The starting design was a 65-residue helical minibinder, modelled with its first two helices and a loop against a DUF5615 domain-containing protein from Desulfuromonadales. Every structure and binding effect described here was computed, and nothing was measured.

Target sequence: MKPASKVLTDENVSPRVVAFLRSSGFDVYDIKEQGLFGLADREVLALAQTEQRFVITHDADFGMLAINQGMPFTAIIYIRLRNLSPAAVINVINRFLQTEVDIATGMLVVIEEDRIRVRTL

Starting design: QSKEEIVDKETKTLIRIIKVKRKRGIYSKKELRAKAIKLVRAFMFGFSKEETEEVMEKVLEFVSQ

Predicted complex (target, then binder):
């Protein structure tokens, strides 16, 4: 994942994770900081698409929207962990940043404790 | 959901987003209008042409104020 990538963090991504992403060089649009609570998942995807930002989320439903409804989207980074403490999330994001994966439009990236899966839709 | 409910909900949500953009103070009225058009098109993906046009009309009226 390239430094300075533009990302959007949905409502469920903790402020500590947002701060970590920014310290790592990302341009972060955080839903919470914008006061945009309660957006439907489809609305978050639409917003991210117009902002040309990759979505970072803990919510499995974003992939289903892209697959089942064919919604235009940038890319979805789905962080699926048993433990969603900010430290655990930061740890797996940091591991992902050390990979050579180049995120592109149409990708669903699933980050788990022990692996990173990439699906092009 | 009825057409009226869809139009009302999406219009209100879009206006919330546009207010945030306006508050930043970095966009001209013309730039804000262009961004609003893109937002309406993205938000209304999969809705009818009639629903989309109604949301567009209401959102653009708001931006013109």
């Amino acid at each position: 994942m390239k430094p300075a990538s533009k990302v959007l963090t949905d409502e469920n991504v903790s402020p500590r994770v947002v701060a970590f992403l920014r310290s790592s060089g990302f341009d972060v649009y955080d839903i919470k900081e914008q006061g945009l609570f309660g957006l439907a998942d489809r609305e978050v995807l639409a917003l991210a698409q117009t902002e040309q930002r990759f979505v970072i989320t803990h919510d499995a439903d974003f992939g289903m929207l892209a697959i089942n409804q064919g919604m235009p989207f940038t890319a979805i980074i789905y962080i699926r962990l048993r433990n969603l403490s900010p430290a655990a999330v930061i740890n797996v994001i940091n591991r992902f940043l050390q990979t050579e994966v180049d995120i592109a439009t149409g990708m669903l990236v699933v980050i788990e404790e022990d692996r990173i899966r990439v699906r092009t839709l | 959901q009825s057409k009226e409910e869809i139009v009302d909900k999406e219009t209100k949500t879009l206006i919330r987003i546009i207010k945030v953009k306006r508050k930043r103070g970095i966009y001209s009225k013309k730039e804000l209008r262009a961004k609003a058009i893109k937002l309406v098109r993205a938000f209304m993906f999969g809705f009818s042409k009639e629903e989309t046009e109604e949301v567009m009309e209401k959102v653009l009226e708001f931006v013109s104020q």

From the binder's first helix, Arg16 hydrogen-bonded to the backbone of target Gly35 and Phe37 and joined Ile17 against target Leu36, while Val20 met target Gln34. Binder Lys9 and Lys21 formed salt bridges with target Glu43 and Glu51, respectively. From the second helix, Leu39, Ala42 and Phe43 covered the target helix around Ala46 and Thr50. In the following loop, Phe45 rested on target Gly70, Met71 and Pro72, and Phe47 on target Arg42. All swaps were made in the binder, and each variant was compared with the reference, the best design up to that point.

The first variant changed aspartate 8 to glutamate and alanine 42 to asparagine, and its predicted affinity was lower. Asp8 had made no lasting contact, whereas Ala42 had sat against target Ala46. The variant could not be placed reliably on the target. A larger, polar amide may suit that nonpolar contact poorly, though the two swaps were not separated.

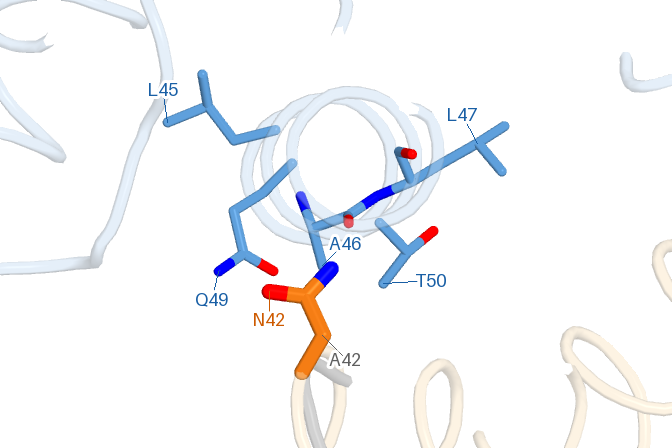
Alanine 42 to asparagine, overlaid on the earlier pose near target Ala46, Leu47 and Thr50, with the old side chain gray, the new one orange and target residues blue. Dashes in these pictures mark polar contacts in a single prediction; the description keeps to bonds found in a majority of the models.

Under lysine 35 to tyrosine and serine 64 to aspartate, predicted binding was impaired. Neither original residue had held a steady contact with the target, and Ser64 belonged to the third helix. With no dependable model of the new complex, the contacts offered no explanation.

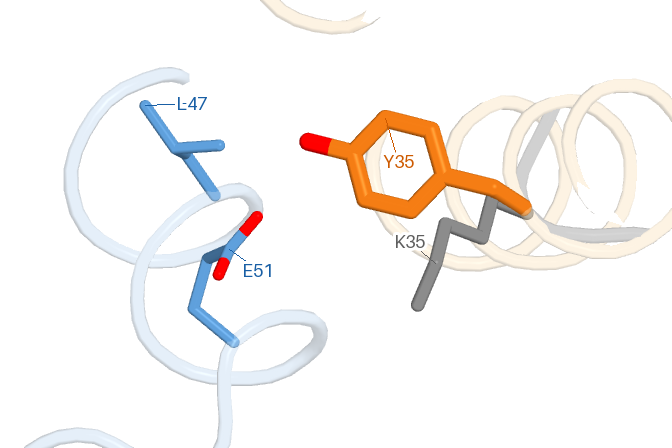
Lysine 35 to tyrosine, overlaid on the earlier pose beside target Leu47 and Glu51.

After glutamate 10 to aspartate and arginine 16 to serine, the binder was predicted to bind more loosely. Glu10 had sat near the like charge of target Glu43, and aspartate kept that charge. Serine is probably too short to replace Arg16's hydrogen bonds to the target backbone or its contact with target Leu36. That loss was a plausible cause, but the new pose was uncertain.

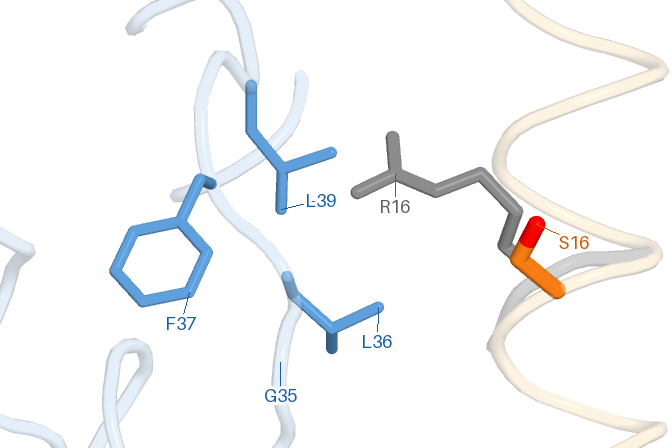
Arginine 16 to serine, overlaid on the earlier pose by target Gly35, Leu36 and Phe37.

Swapping threonine 13 to aspartate and leucine 39 to histidine made the binder less sticky in the prediction. Thr13 had grazed target Leu39 and Glu43, and the binder's own Leu39 had leaned on target Thr50. No clear arrangement emerged. Aspartate may have been repelled by target Glu43, and histidine may have fitted less well than a nonpolar leucine.

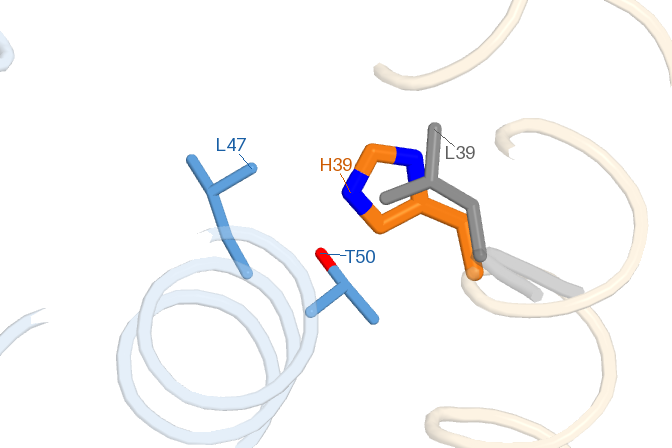
Leucine 39 to histidine, overlaid on the earlier pose near target Leu47 and Thr50.

With lysine 9 to tyrosine and phenylalanine 43 to arginine, the computed affinity was lower. Tyrosine could not keep Lys9's salt bridge to target Glu43. Phe43 had covered target Glu43, Ala46 and Leu47, with its backbone hydrogen-bonded to target Arg42. The complex was left unresolved, but putting a charged group on that partly nonpolar surface, near another arginine, could have been costly.

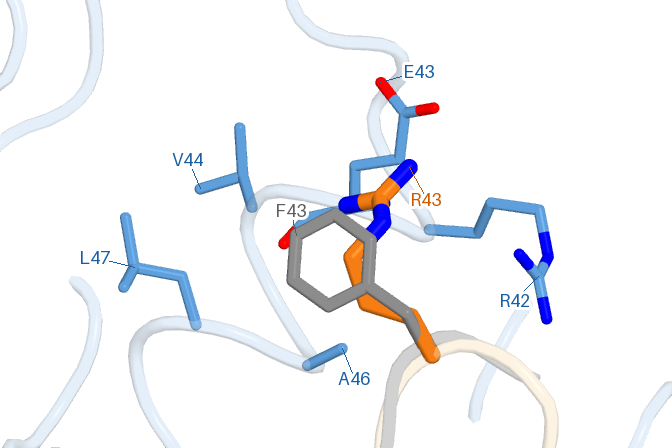
Phenylalanine 43 to arginine, overlaid on the earlier pose among target Arg42, Glu43, Ala46 and Leu47.

Under lysine 21 to leucine and lysine 35 to tyrosine, predicted binding was improved. Leu21 gave up the salt bridge and only brushed target Glu51. Where Lys35 had made no steady contact, Tyr35 lay against target Thr50 and Glu51 and hydrogen-bonded to the latter. Binder Leu39 gained contact with target Leu47 as Phe43 lost it, and Lys9's salt bridge disappeared. A ring with a hydroxyl seemed suited to this polar stretch of helix, yet the same tyrosine had fared worse alongside aspartate 64, so the credit belonged to the pair. This variant became the reference.

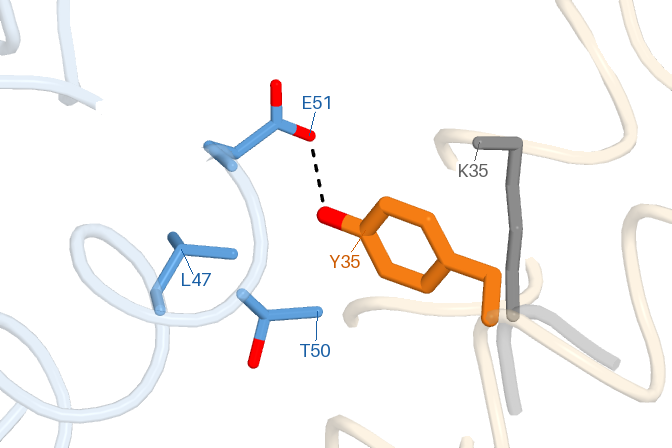
Lysine 35 to tyrosine, with target Leu47, Thr50 and Glu51.

After phenylalanine 43 to tyrosine and phenylalanine 47 to asparagine, the binder was expected to bind far more loosely. The original rings had rested on target Glu43 and Arg42, respectively, and no trustworthy pose was found without them. Asparagine lacks a broad face to lay along an arginine, and tyrosine's hydroxyl needs room and a partner, so either swap could have contributed.

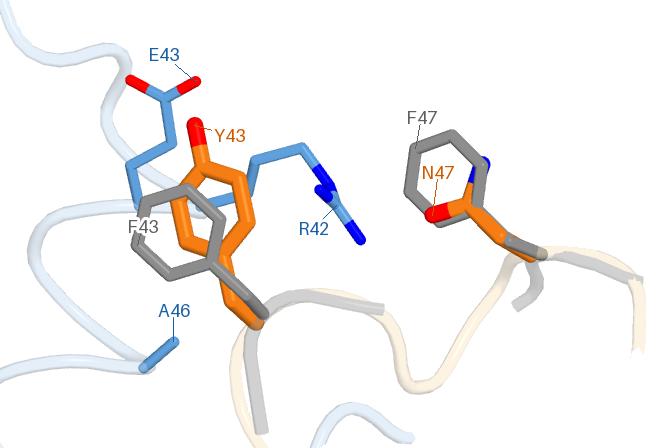
Phenylalanine 43 to tyrosine and phenylalanine 47 to asparagine, overlaid on the earlier pose near target Arg42, Glu43 and Ala46.

Changing tyrosine 35 to lysine and lysine 38 to isoleucine left the binder much less sticky in the model. The first swap removed the ring that had engaged target Thr50 and Glu51, while the second replaced a residue that only skimmed target Thr50. The binder's position became uncertain. This fitted a useful role for Tyr35, although isoleucine may have done harm of its own.

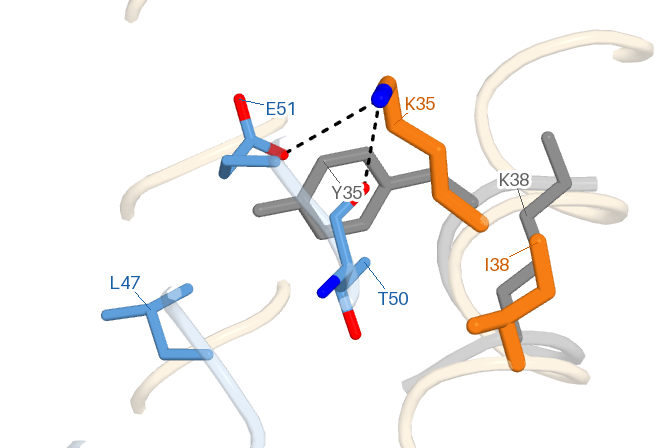
Tyrosine 35 to lysine and lysine 38 to isoleucine, with target Leu47, Thr50 and Glu51.

With leucine 21 to histidine and lysine 38 to arginine, the predicted affinity was much higher. His21 and Arg38, like their predecessors, made only glancing contact with target Glu51 and Thr50, respectively. Elsewhere, binder Val20 gained target Leu36, and binder Arg24 settled against target Tyr29, despite coming near the positive charge of target Arg53. The first helix may have seated better, but the swapped residues' own contacts did not explain so large a gain. Both swaps were carried into the new reference.

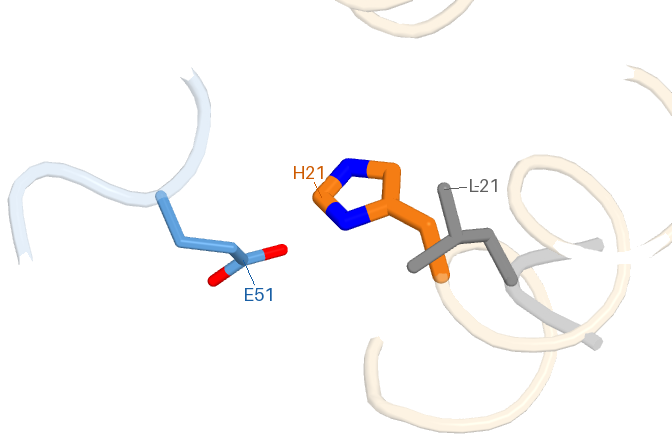
Leucine 21 to histidine, with target Glu51.

Under threonine 13 to alanine and phenylalanine 43 to tyrosine, predicted binding was severely impaired. The binder adopted a different pose, in which Ala13 grazed target Arg80 instead of target Leu39 and Glu43. Tyr43 left target Arg42 and Glu43 to lie against target Ala60, Tyr78, Leu108 and Val110. It also hydrogen-bonded to the backbone of target Ala60 and Gly63, and through its own backbone to target Arg117. These new contacts apparently did not make up for leaving the original site.

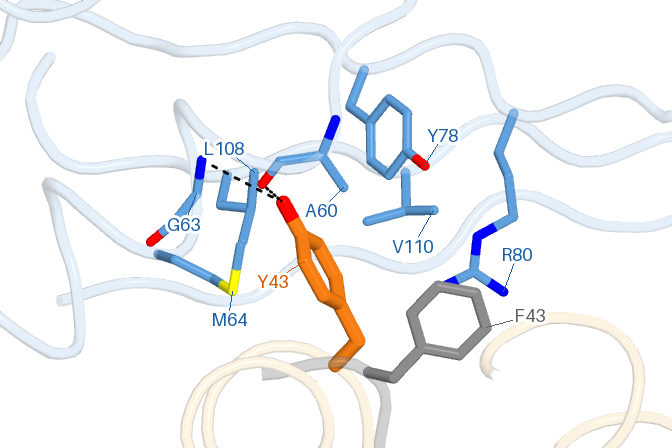
Phenylalanine 43 to tyrosine, with the old binder overlaid on the new pose near target Ala60, Gly63, Tyr78, Leu108 and Val110.

After phenylalanine 43 to tyrosine and phenylalanine 47 to glutamine, the binder was predicted to bind much more weakly. Both rings beside target Arg42 and Glu43 were again altered, and the modelling settled on no convincing complex. Glutamine reaches further than asparagine, but it too lacks the aromatic face that may suit target Arg42.

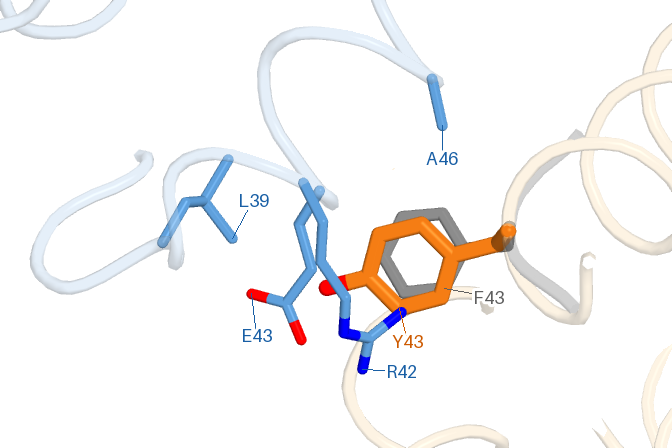
Phenylalanine 43 to tyrosine, overlaid on the earlier pose near target Leu39, Arg42, Glu43 and Ala46.

Swapping phenylalanine 45 to alanine and glutamate 57 to lysine was predicted to make the binder far less sticky. Phe45 had covered target Gly70, Met71 and Pro72, whereas Ala45 kept no stable contact. Position 57, in the third helix, engaged the target with neither side chain. Lost nonpolar burial was the likelier explanation, though the charge reversal could have acted indirectly.

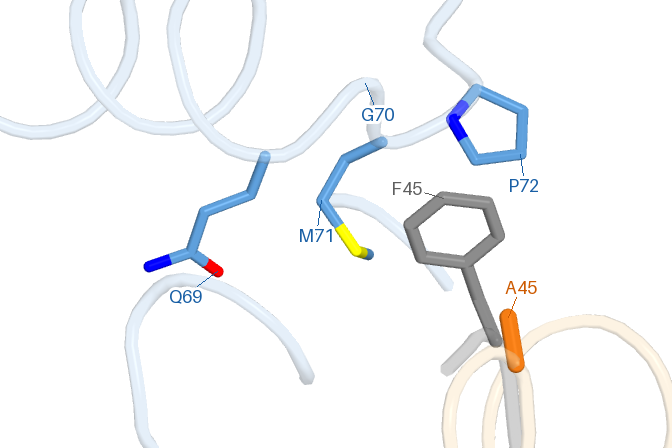
Phenylalanine 45 to alanine, with target Gln69, Gly70, Met71 and Pro72.

With phenylalanine 43 to tyrosine and glycine 46 to asparagine, the computed affinity was much lower. Phe43 had lain against target Glu43, while Gly46 had no regular partner, and the variant gave no reliable pose. Glycine may have let the binder's loop bend as needed. Tyrosine 43 had now accompanied a large predicted loss with several different partners, which cast suspicion on its hydroxyl without isolating it.

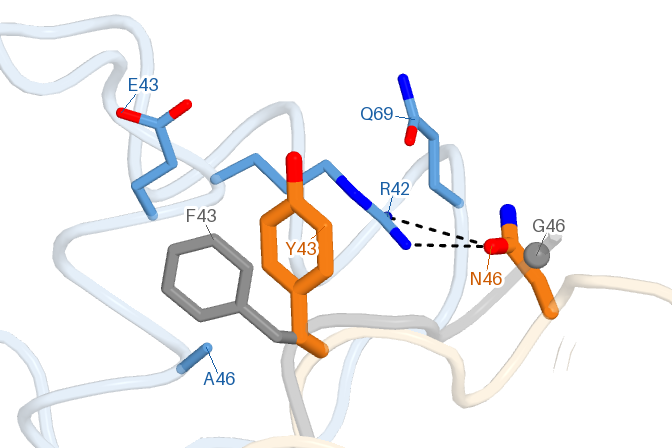
Phenylalanine 43 to tyrosine and glycine 46 to asparagine, with target Arg42, Glu43, Ala46 and Gln69.

Under alanine 42 to leucine and phenylalanine 47 to glutamine, modelled binding was strongly impaired. Leu42 kept alanine's contact with target Ala46 and also reached target Gln49, Thr50 and Pro72, but Gln47 scarcely met target Arg42. Either the added contacts failed to offset the missing ring, or leucine crowded a closely fitting spot.

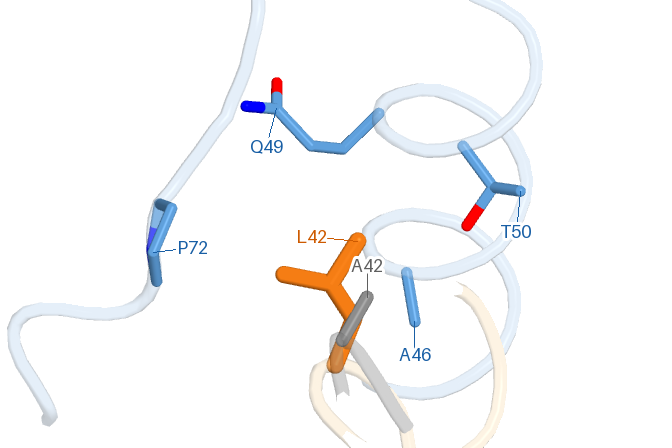
Alanine 42 to leucine, with target Ala46, Gln49, Thr50 and Pro72.

After arginine 24 to proline and phenylalanine 45 to leucine, the binder was expected to bind far less tightly. Pro24 lost arginine's contact with target Tyr29 and may have distorted the first helix. Leu45 still met target Met71 and Pro72 but missed Gly70, suggesting that the ring covered this loop better. Binder His21 gained contact with target Tyr29 and a hydrogen bond to target Glu51, evidently without compensating.

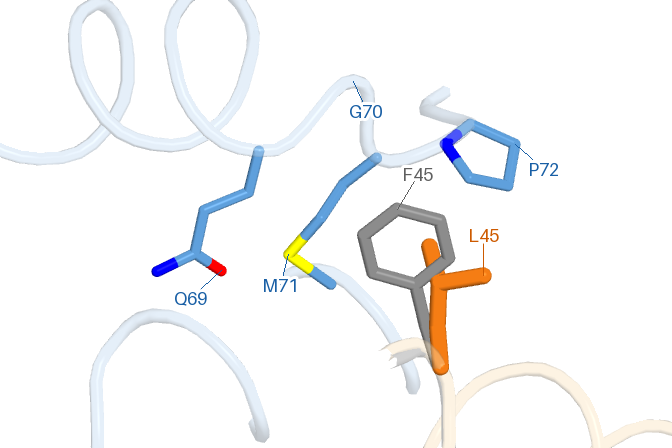
Phenylalanine 45 to leucine, with target Gln69, Gly70, Met71 and Pro72.

Changing arginine 24 to glutamate and alanine 42 to glycine made the binder much less sticky in the prediction. Position 24 no longer placed a like charge near target Arg53, but Glu24 left target Tyr29 and only brushed target Gln34. Gly42 made faint contact with target Ala46 and Met71. Binder Val20 lost target Gln34 and Leu36, although His21 gained a hydrogen bond to target Glu51 and Phe43 gained target Ala46. The lost packing, perhaps with glycine loosening the second helix, seemed to outweigh any relief of repulsion.

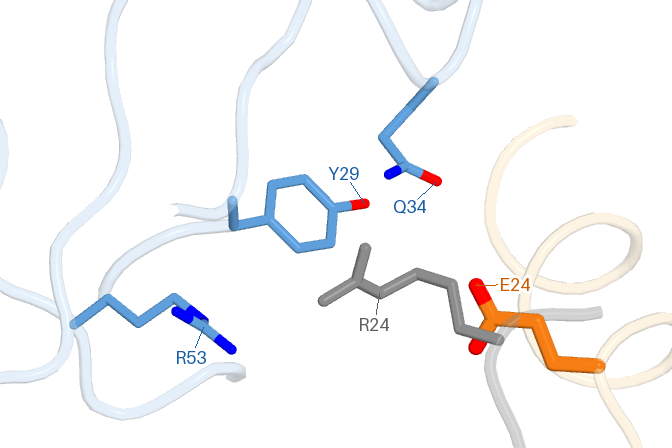
Arginine 24 to glutamate, with target Tyr29, Gln34 and Arg53.

The best design overall carried lysine 21 to histidine, lysine 35 to tyrosine and lysine 38 to arginine. It was predicted to bind far better than the start, with a confidently modelled interface that also included a salt bridge from binder Glu10 to target Arg42.

Final design: QSKEEIVDKETKTLIRIIKVHRKRGIYSKKELRAYAIRLVRAFMFGFSKEETEEVMEKVLEFVSQ

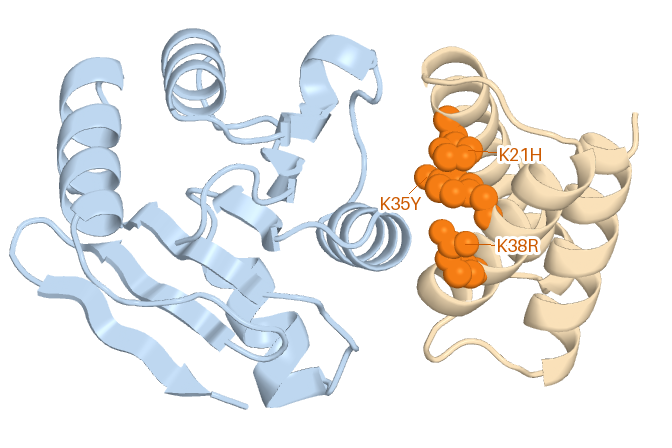
The whole final complex, with the target pale blue, the binder pale orange and the side chains that differ from the start as orange spheres.

Because swaps came in pairs, preferences at single positions remained inferences. On the binder's first helix, the predictions favored a long hydrogen-bond donor, Arg16, for the backbone of target Gly35 and Phe37, nonpolar Ile17 and Val20 for target Leu36, and Arg24 against target Tyr29. On the second, they favored Tyr35 for target Thr50 and Glu51, nonpolar Leu39 for target Thr50, and a small alanine at 42 facing target Ala46. His21 and Arg38 were favored together despite little direct contact. Phenylalanines at binder positions 43, 45 and 47 were preferred for covering target Glu43, the Gly70 to Pro72 loop and Arg42, respectively. The predictions argued against shrinking those rings or making them polar, even with a single hydroxyl at 43, against resizing Ala42, and against giving up the reach of Arg16 or Arg24.